Student: How does a small helical binder grip a surface where greasy side chains lie among charged ones? Covering the first kind risks taking water away from the second.

Tutor: That is the problem posed by this target, a putative pre-16S rRNA nuclease from a Chloroflexota bacterium. All structures and outcomes here are computed predictions, plausible but unverified by experiment.

Student: The target sequence is: MLKIKMNILSIDHGDKRIGFAIGNSIRKISTPLTQITNSSLDFVISQIKSLIIQYEIEQIIIGIPFNEDGGDSLQSLKVRDFANIIKTELNLVVLGVDERFSSIDSEKLLIDIDVSRKKRKKSLDSLSASIILKRYFNNEECVRL

The starting minibinder is: SNFTAEELAAELEYSFGKMQSALEQMQEKQAAGDDAAVLDLFQPNIFHFQMARSALQEYEDLGDPGLEDQAREFRRRLRFFRRVLLYYRRYLRR

Computed backbone of the complex, before any changes:
């Protein structure tokens, strides 16, 4: 019987690739996961469902790339649409993290991870999702979606 | 949030169990030459190690002399899995 379930999936949604990170809000841990190709919605949803089961995810956070003035960009509108689909399909709380004006150093998240050059792209491309999750733990720039 | 020694031990056993299962699978995939699968198994194992390390620190911080033998055994197991992670990190870097 585990008391510490508060596991969170962080998503960095892009047109070509989607990066993931897993974390725990009690222990303030953020770990990059493998990214996937943004090939089809059905494929992406199936991958997220798999992660939810594997890591017992209770909440999803997603980065929102607002314009400098705080308005929606073309990309942030796509992220909002994606978030709504996630909420509907998976019945989980989805929170947004504002990606503007961040100074969080991503290098700190890679200190304990060093993978081969041939596979570096898979692990390092999820670094943005780890940064998003770290911002969430610092109570920075949360937006309800 | 504060956990009891029993809750922390249960968390440690869970995390070690996940890491043990991942080790067995990585050994199989490595023998098959499937480096992509080894990498996929390695990434989640990092999370479980970080959870175990954090839980063990809290367990040790309880400062209970009656728990010292168990804490040393948990620390030994954590060191073992750290060596596993370091080995597979080097393997994946080759």
């Amino acid at each position: 019987m585990l008391k510490i379930k508060m596991n969170i999936l962080s998503i960095d949604h892009g047109d070509k690739r989607i990066g993931f990170a897993i974390g725990n809000s009690i222990r303030k841990i953020s770990t990059p996961l493998t990214q996937i190709t943004n090939s089809s919605l059905d494929f992406v949803i199936s991958q997220i469902k798999s992660l939810i089961i594997q890591y017992e995810i209770e909440q999803i956070i997603i980065g929102i790339p607002f314009n400098e003035d705080g308005g929606d960009s073309l990309q942030s509108l796509k992220v909002r649409d994606f978030a709504n689909i996630i909420k509907t399909e998976l019945n989980l709380v989805v929170l947004g993290v504002d990606e503007r004006f961040s100074s969080i150093d991503s290098e700190k998240l890679l200190i304990d991870i060093d993978v081969s050059r041939k596979k570096r792209k898979k692990s390092l491309d999820s670094l943005s999702a780890s940064i998003i999750l770290k911002r969430y733990f610092n109570n920075e720039e949360c937006v309800r979606l | 949030s504060n956990f009891t020694a029993e809750e922390l031990a249960a968390e440690l056993e869970y995390s070690f169990g996940k890491m043990q299962s991942a080790l067995e699978q990585m050994q199989e995939k490595q023998a098959a030459g499937d480096d992509a699968a080894v990498l996929d198994l390695f990434q989640p194992n990092i999370f479980h190690f970080q959870m175990a390390r954090s839980a063990l620190q809290e367990y040790e911080d309880l400062g209970d002399p009656g728990l010292e033998d168990q804490a040393r055994e948990f620390r030994r197991r954590l060191r073992f899995f750290r060596r596993v992670l370091l080995y597979y990190r080097r393997y994946l870097r080759r």

How do they meet?

Tutor: The binder's second helix lays F47 and M51 against a patch including the target's N24 and I29. Its first helix reaches the target's N-terminal residues, and binder E11 and E58 flank target R27. Each candidate is made from, and compared with, the best design so far, the incumbent.

Student: What happens with F to Y at position 47 and Q to R at position 50?

Tutor: Predicted affinity falls. Binder F47 rests on target I22, G23, N24, I29 and T31, while binder Q50 hydrogen-bonds to T31. The candidate has no reliable placement, so its contacts are unknown. The added hydroxyl or the longer, charged arginine could be responsible.

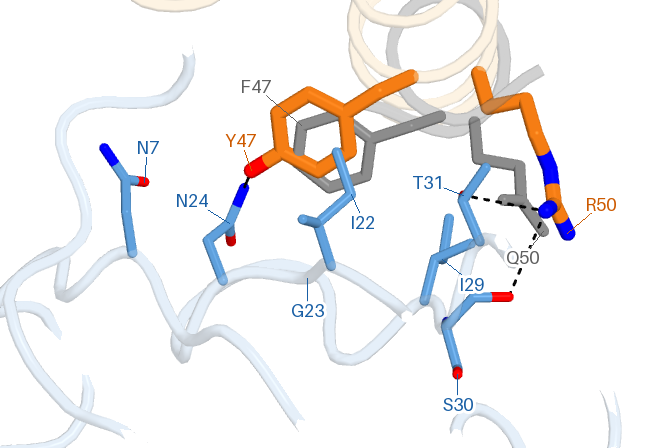
F to Y at position 47 and Q to R at position 50 near target I22, I29 and T31, with old side chains gray, new ones orange and target residues blue. Only one of the repeated predictions is pictured each time, with dashes for its possible hydrogen bonds; a bond that most other predictions lack is treated as absent in the text.

Student: And E to A at position 11 with Y to R at position 14?

Tutor: This is a poorer predicted binder, with an uncertain pose. In the first helix, E11 forms a salt bridge with target R27, and Y14 touches target L2. Removing an acid and adding a base plausibly suits this lysine- and arginine-rich region badly, but the two effects cannot be separated.

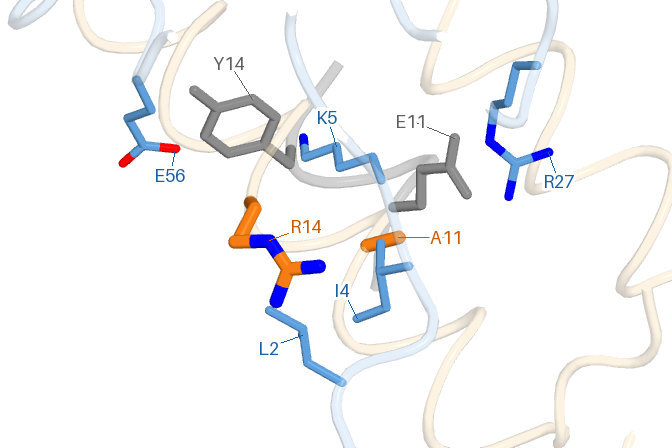
E to A at position 11 and Y to R at position 14, beside target L2, I4 and R27.

Student: What about P to F at position 44?

Tutor: Predicted affinity rises greatly, and this becomes the incumbent. The proline, in the second helix, touches target Y55. Phenylalanine covers both Q54 and Y55, and its backbone hydrogen-bonds to Y55. A broader ring and a freed backbone NH, which proline lacks, may both help.

Other contacts rearrange too. Binder Y14 gains a hydrogen bond to target E56, and binder Q43 reaches target L33 and T34. Binder L39 leaves target V115 and K119, and binder R93 leaves target D114.

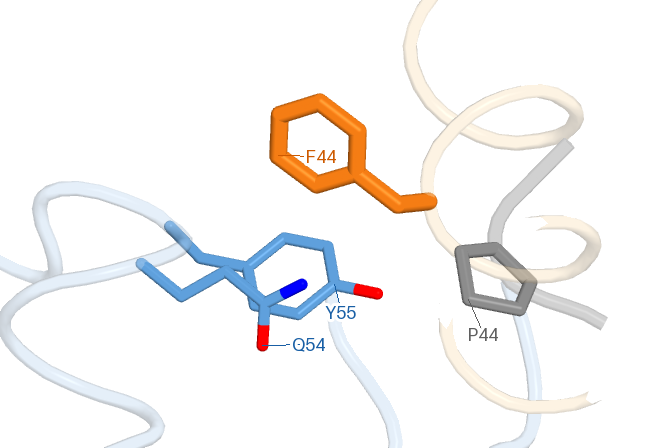
P to F at position 44, with target Q54 and Y55.

Student: Suppose we take F to E at position 47 and A to D at position 55.

Tutor: The pair is predicted to be strongly deleterious, and no dependable pose emerges. Binder F47 now also touches target N7 and Y55, whereas binder A55 only grazes target R27. Putting a carboxylate in the ring's enclosed site probably costs too much hydration, though the aspartate may contribute.

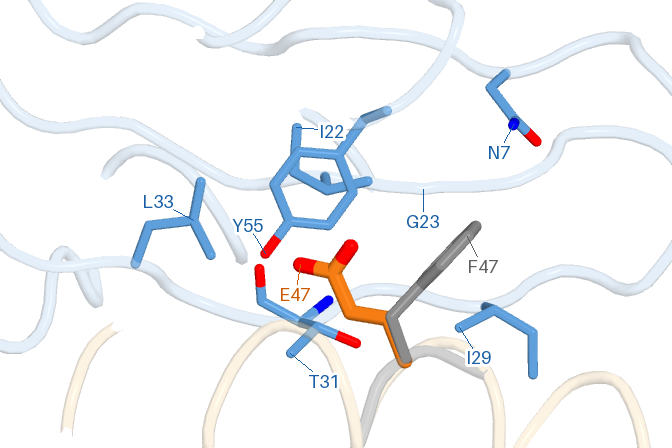
F to E at position 47, laid onto the earlier design's pose, among target I22, I29 and Y55.

Student: How does S to N at position 15 fare?

Tutor: It is predicted to be neutral, so the incumbent stays. Neither small polar side chain keeps a contact with the target from this spot in the first helix.

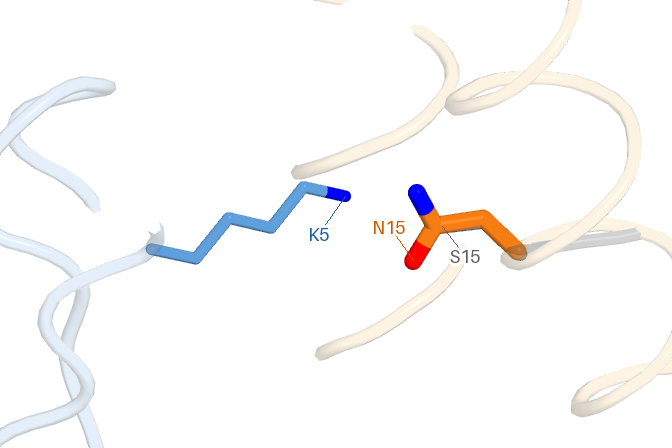
S to N at position 15 near target K5, with the old binder laid onto the new pose.

Student: And E to K at position 58?

Tutor: That is expected to reduce affinity. The glutamate forms a salt bridge with target R27, which the lysine hardly reaches, and binder S54 also loses its hydrogen bond to R27. The acid seems to hold the arginine where other groups can use it.

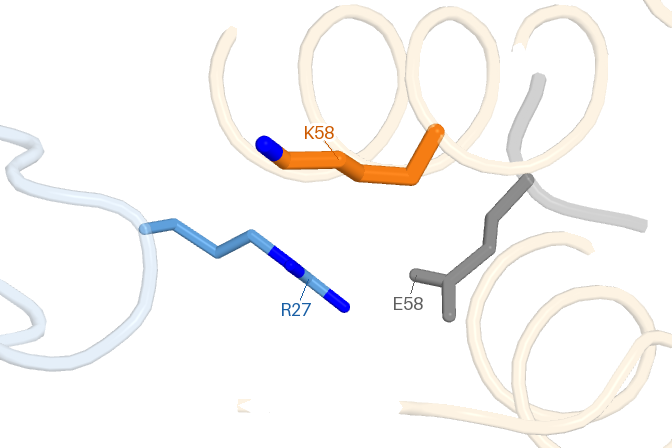
E to K at position 58, beside target R27.

Student: What does E to Q at position 11 do?

Tutor: By the model, the candidate is far less likely to bind. Glutamine still touches target I4 and hydrogen-bonds to R27, but the salt bridge and the packing against R27 are gone. Since the two side chains are nearly the same shape, the negative charge appears to be what matters.

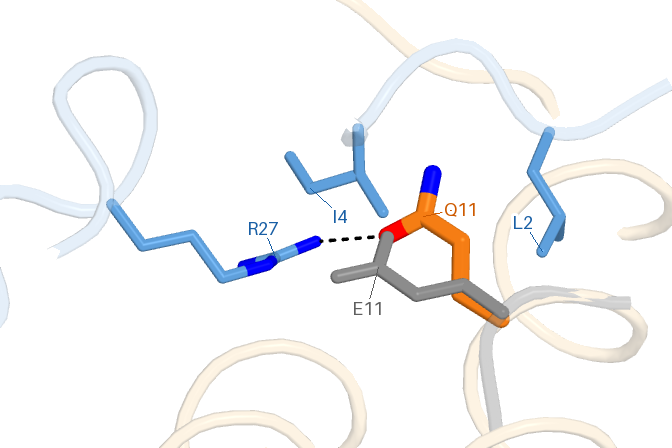
E to Q at position 11, with target I4 and R27.

Student: Consider L to F at position 8 and S to D at position 54.

Tutor: Predicted affinity falls steeply. Either residue at binder position 8 merely brushes target R27. Binder S54 lies against R27 and hydrogen-bonds to it, while aspartate makes only glancing contact with R27 and I29. An acid near an arginine evidently does not guarantee a salt bridge, although the bulkier phenylalanine may share the blame.

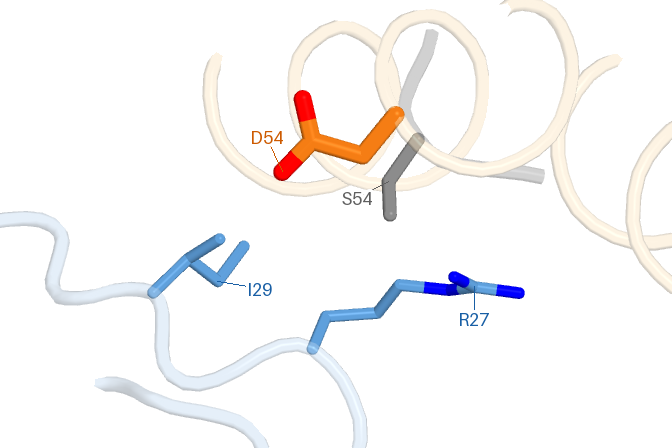
S to D at position 54, near target R27 and I29.

Student: What about E to S at position 7 with Q to D at position 43?

Tutor: Together they make a much poorer predicted binder. Serine gives up binder E7's salt bridge with target K3, and binder Y14 slips off target L2. Aspartate keeps glutamine's contacts with target L33 and T34 and adds a hydrogen bond to the T34 backbone. The visible losses thus lie along the first helix, but an acid near target D125 could also be costly.

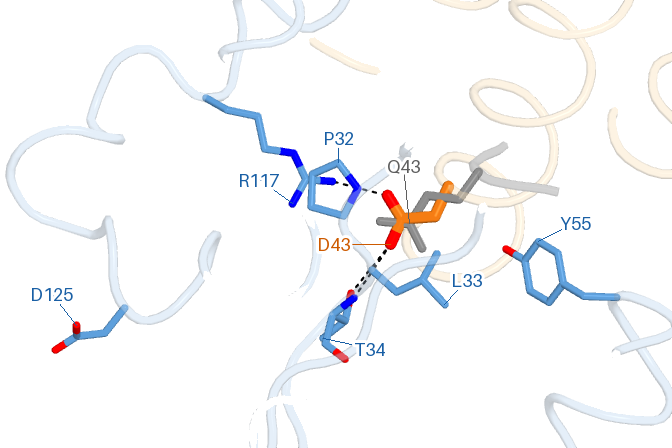
Q to D at position 43, with target L33, T34 and D125.

Student: And F to Y at position 3?

Tutor: Predicted affinity is essentially unchanged, and the replacement is not kept. In the binder's N-terminal loop, either ring lies against target K3 and I26, and the hydroxyl finds no new partner.

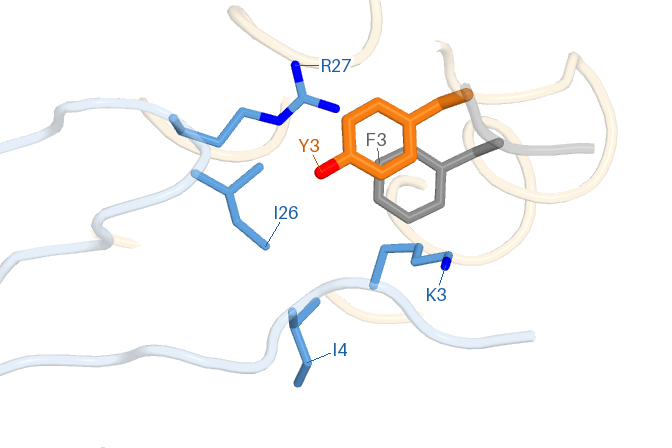
F to Y at position 3, beside target K3 and I26.

Student: How about A to E at position 36 and N to H at position 45?

Tutor: They are predicted to be deleterious. Both sit in the second helix, and neither position has a lasting target contact before or after, so the contacts do not explain this result.

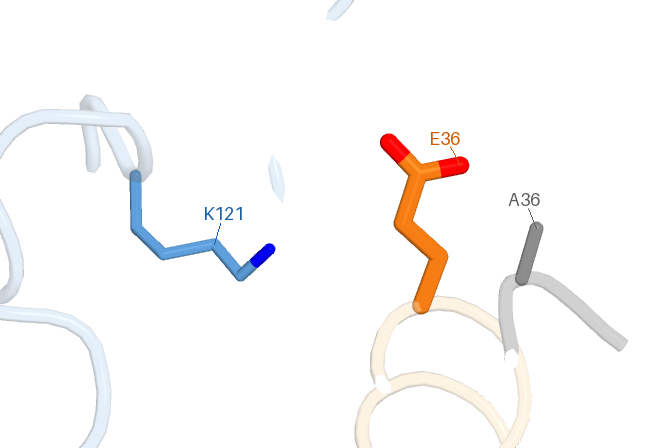
A to E at position 36, with target K121.

Student: What comes of Q to H at position 43 and Q to K at position 50?

Tutor: The pair is expected to enhance affinity, and both replacements enter the incumbent. Histidine stays against target L33, rests on T34, and trades glutamine's hydrogen bond to T34 for one to D125. Lysine keeps the contact with target I29, exchanges a hydrogen bond to T31 for one to the S30 backbone, and forms a salt bridge with D114. Both now engage target acids, which may explain the gain, but neither can be credited alone.

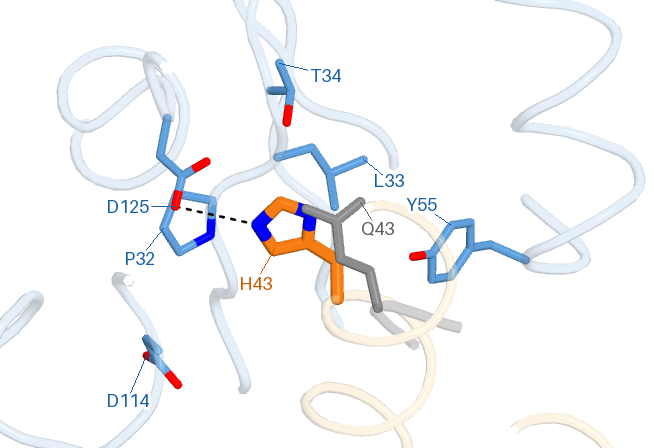
Q to H at position 43, with target L33, T34 and D125.

Student: And L to Y at position 23 with Y to F at position 88?

Tutor: The predicted effect is neutral, and neither is adopted. These binder positions, in the first and third helices, hold no contact with the target in either form.

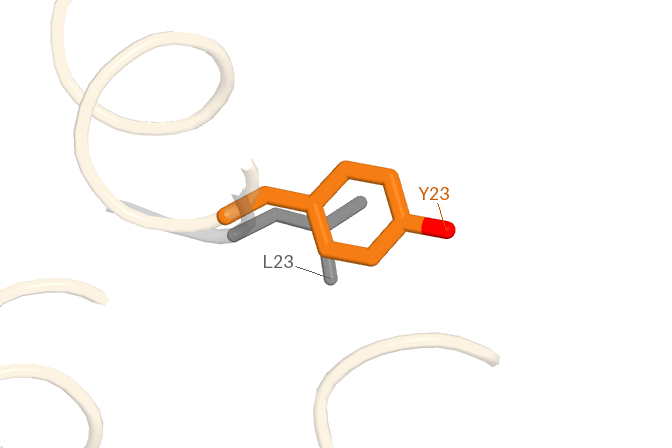
L to Y at position 23, with no target residue close enough to draw.

Student: What about L to Y at position 23 alone?

Tutor: Predicted affinity again holds level, with the tyrosine still away from the target. That suggests the previous pair was not concealing two opposing effects.

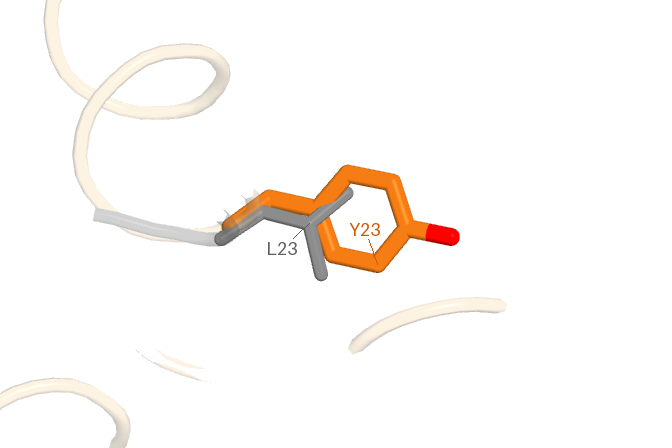
L to Y at position 23 on its own, with no target residue near enough to show.

Student: Take H to R at position 43 and L to R at position 86.

Tutor: The candidate is about as likely to bind, by the model, so the incumbent stands. The pose shifts. Arginine at 43 keeps target L33 and hydrogen-bonds to T34 instead of D125, while position 86, in the third helix, loses a faint contact with target I113. The bond to D125 therefore looks dispensable, at least in this combination.

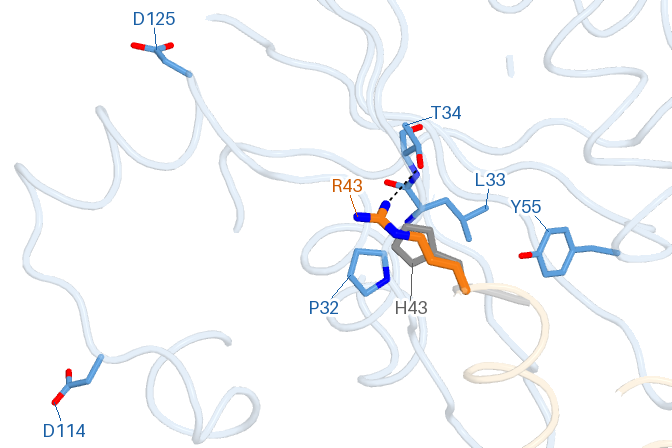
H to R at position 43, near target L33, T34 and D125.

Student: And E to A at position 6?

Tutor: This is predicted to be neutral and is not carried forward. Unlike its neighbour, binder E7, this glutamate has no regular target partner, and neither does alanine. Binder K50 gains a hydrogen bond to target T31, with no evident benefit.

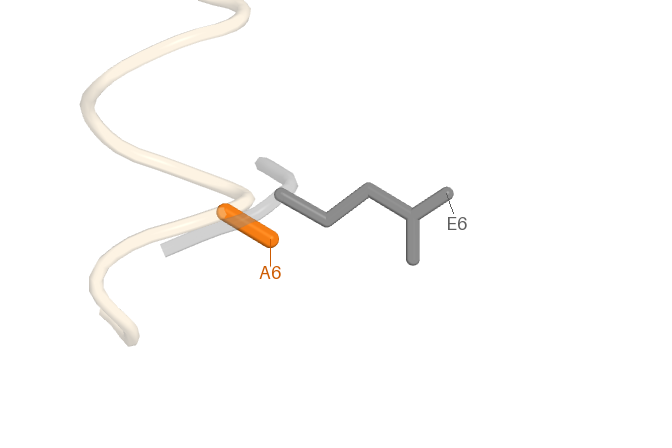
E to A at position 6, with no target residue within drawing range.

Student: What happens with E to W at position 58 and R to N at position 93?

Tutor: Predicted affinity drops sharply, and the binder's placement becomes uncertain. Tryptophan cannot supply E58's salt bridge with target R27, while binder R93 only skims target S116 and R117. The lost acid is the likelier cause, given the result with lysine at 58, though this pair does not isolate it.

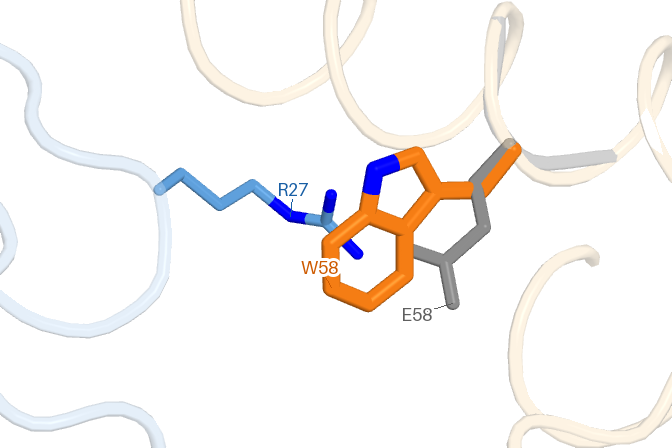
E to W at position 58, laid onto the earlier design's pose, beside target R27.

Student: And F to L at position 47?

Tutor: It is expected to reduce affinity greatly, and the model cannot place the candidate with confidence. Leucine is hydrophobic too, but smaller and branched, and probably cannot fill the space the flat ring occupies among target N7, I22, G23, N24, I29 and Y55.

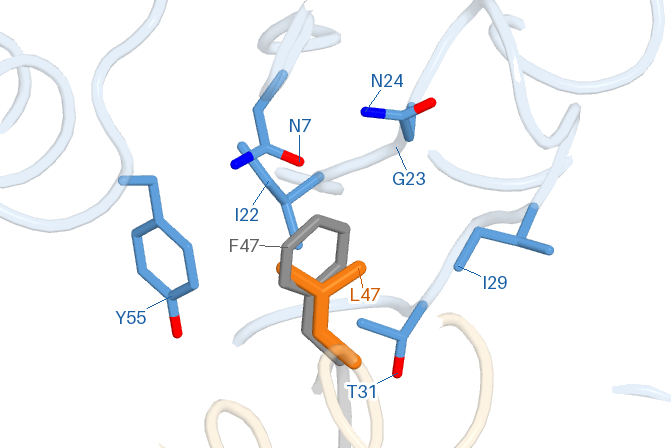
F to L at position 47, among target N7, I22, G23, N24, I29 and Y55.

Student: Which design comes out best overall?

Tutor: The one carrying P to F at position 44, Q to H at position 43 and Q to K at position 50. It is a far better predicted binder than the start, with a confidently modelled interface. Its sequence is: SNFTAEELAAELEYSFGKMQSALEQMQEKQAAGDDAAVLDLFHFNIFHFKMARSALQEYEDLGDPGLEDQAREFRRRLRFFRRVLLYYRRYLRR

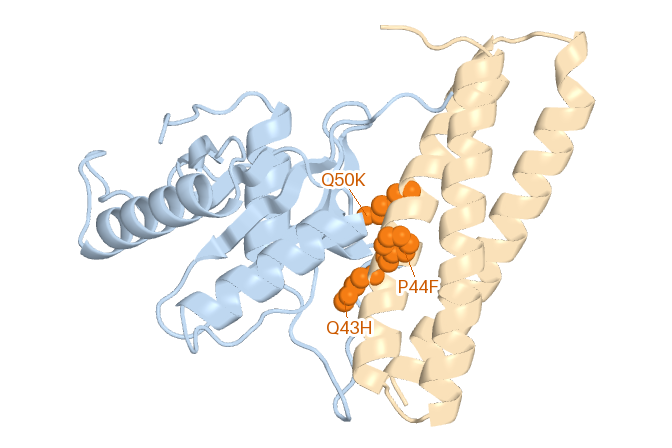
The whole final complex, with the target pale blue, the binder pale orange and side chains that differ from the start as orange spheres.

Student: So what does this target want from a binder?

Tutor: The predictions favor two phenylalanines on the second helix: F47 in the patch around target I22 and I29, and F44 against target Q54 and Y55. They favor acids at binder positions 11 and 58 for target R27, probably supported by a small hydrogen-bonding serine at 54 and by E7 facing target K3. On the acidic side, they favor binder H43 and K50 as a pair, reaching target D125 and D114, with some latitude at 43.

They argue against swapping the ring at 47, even for another hydrophobic side chain, and against neutralizing or reversing the charges around target R27. Replacements away from the interface bring no predicted gain here, and they are not always harmless.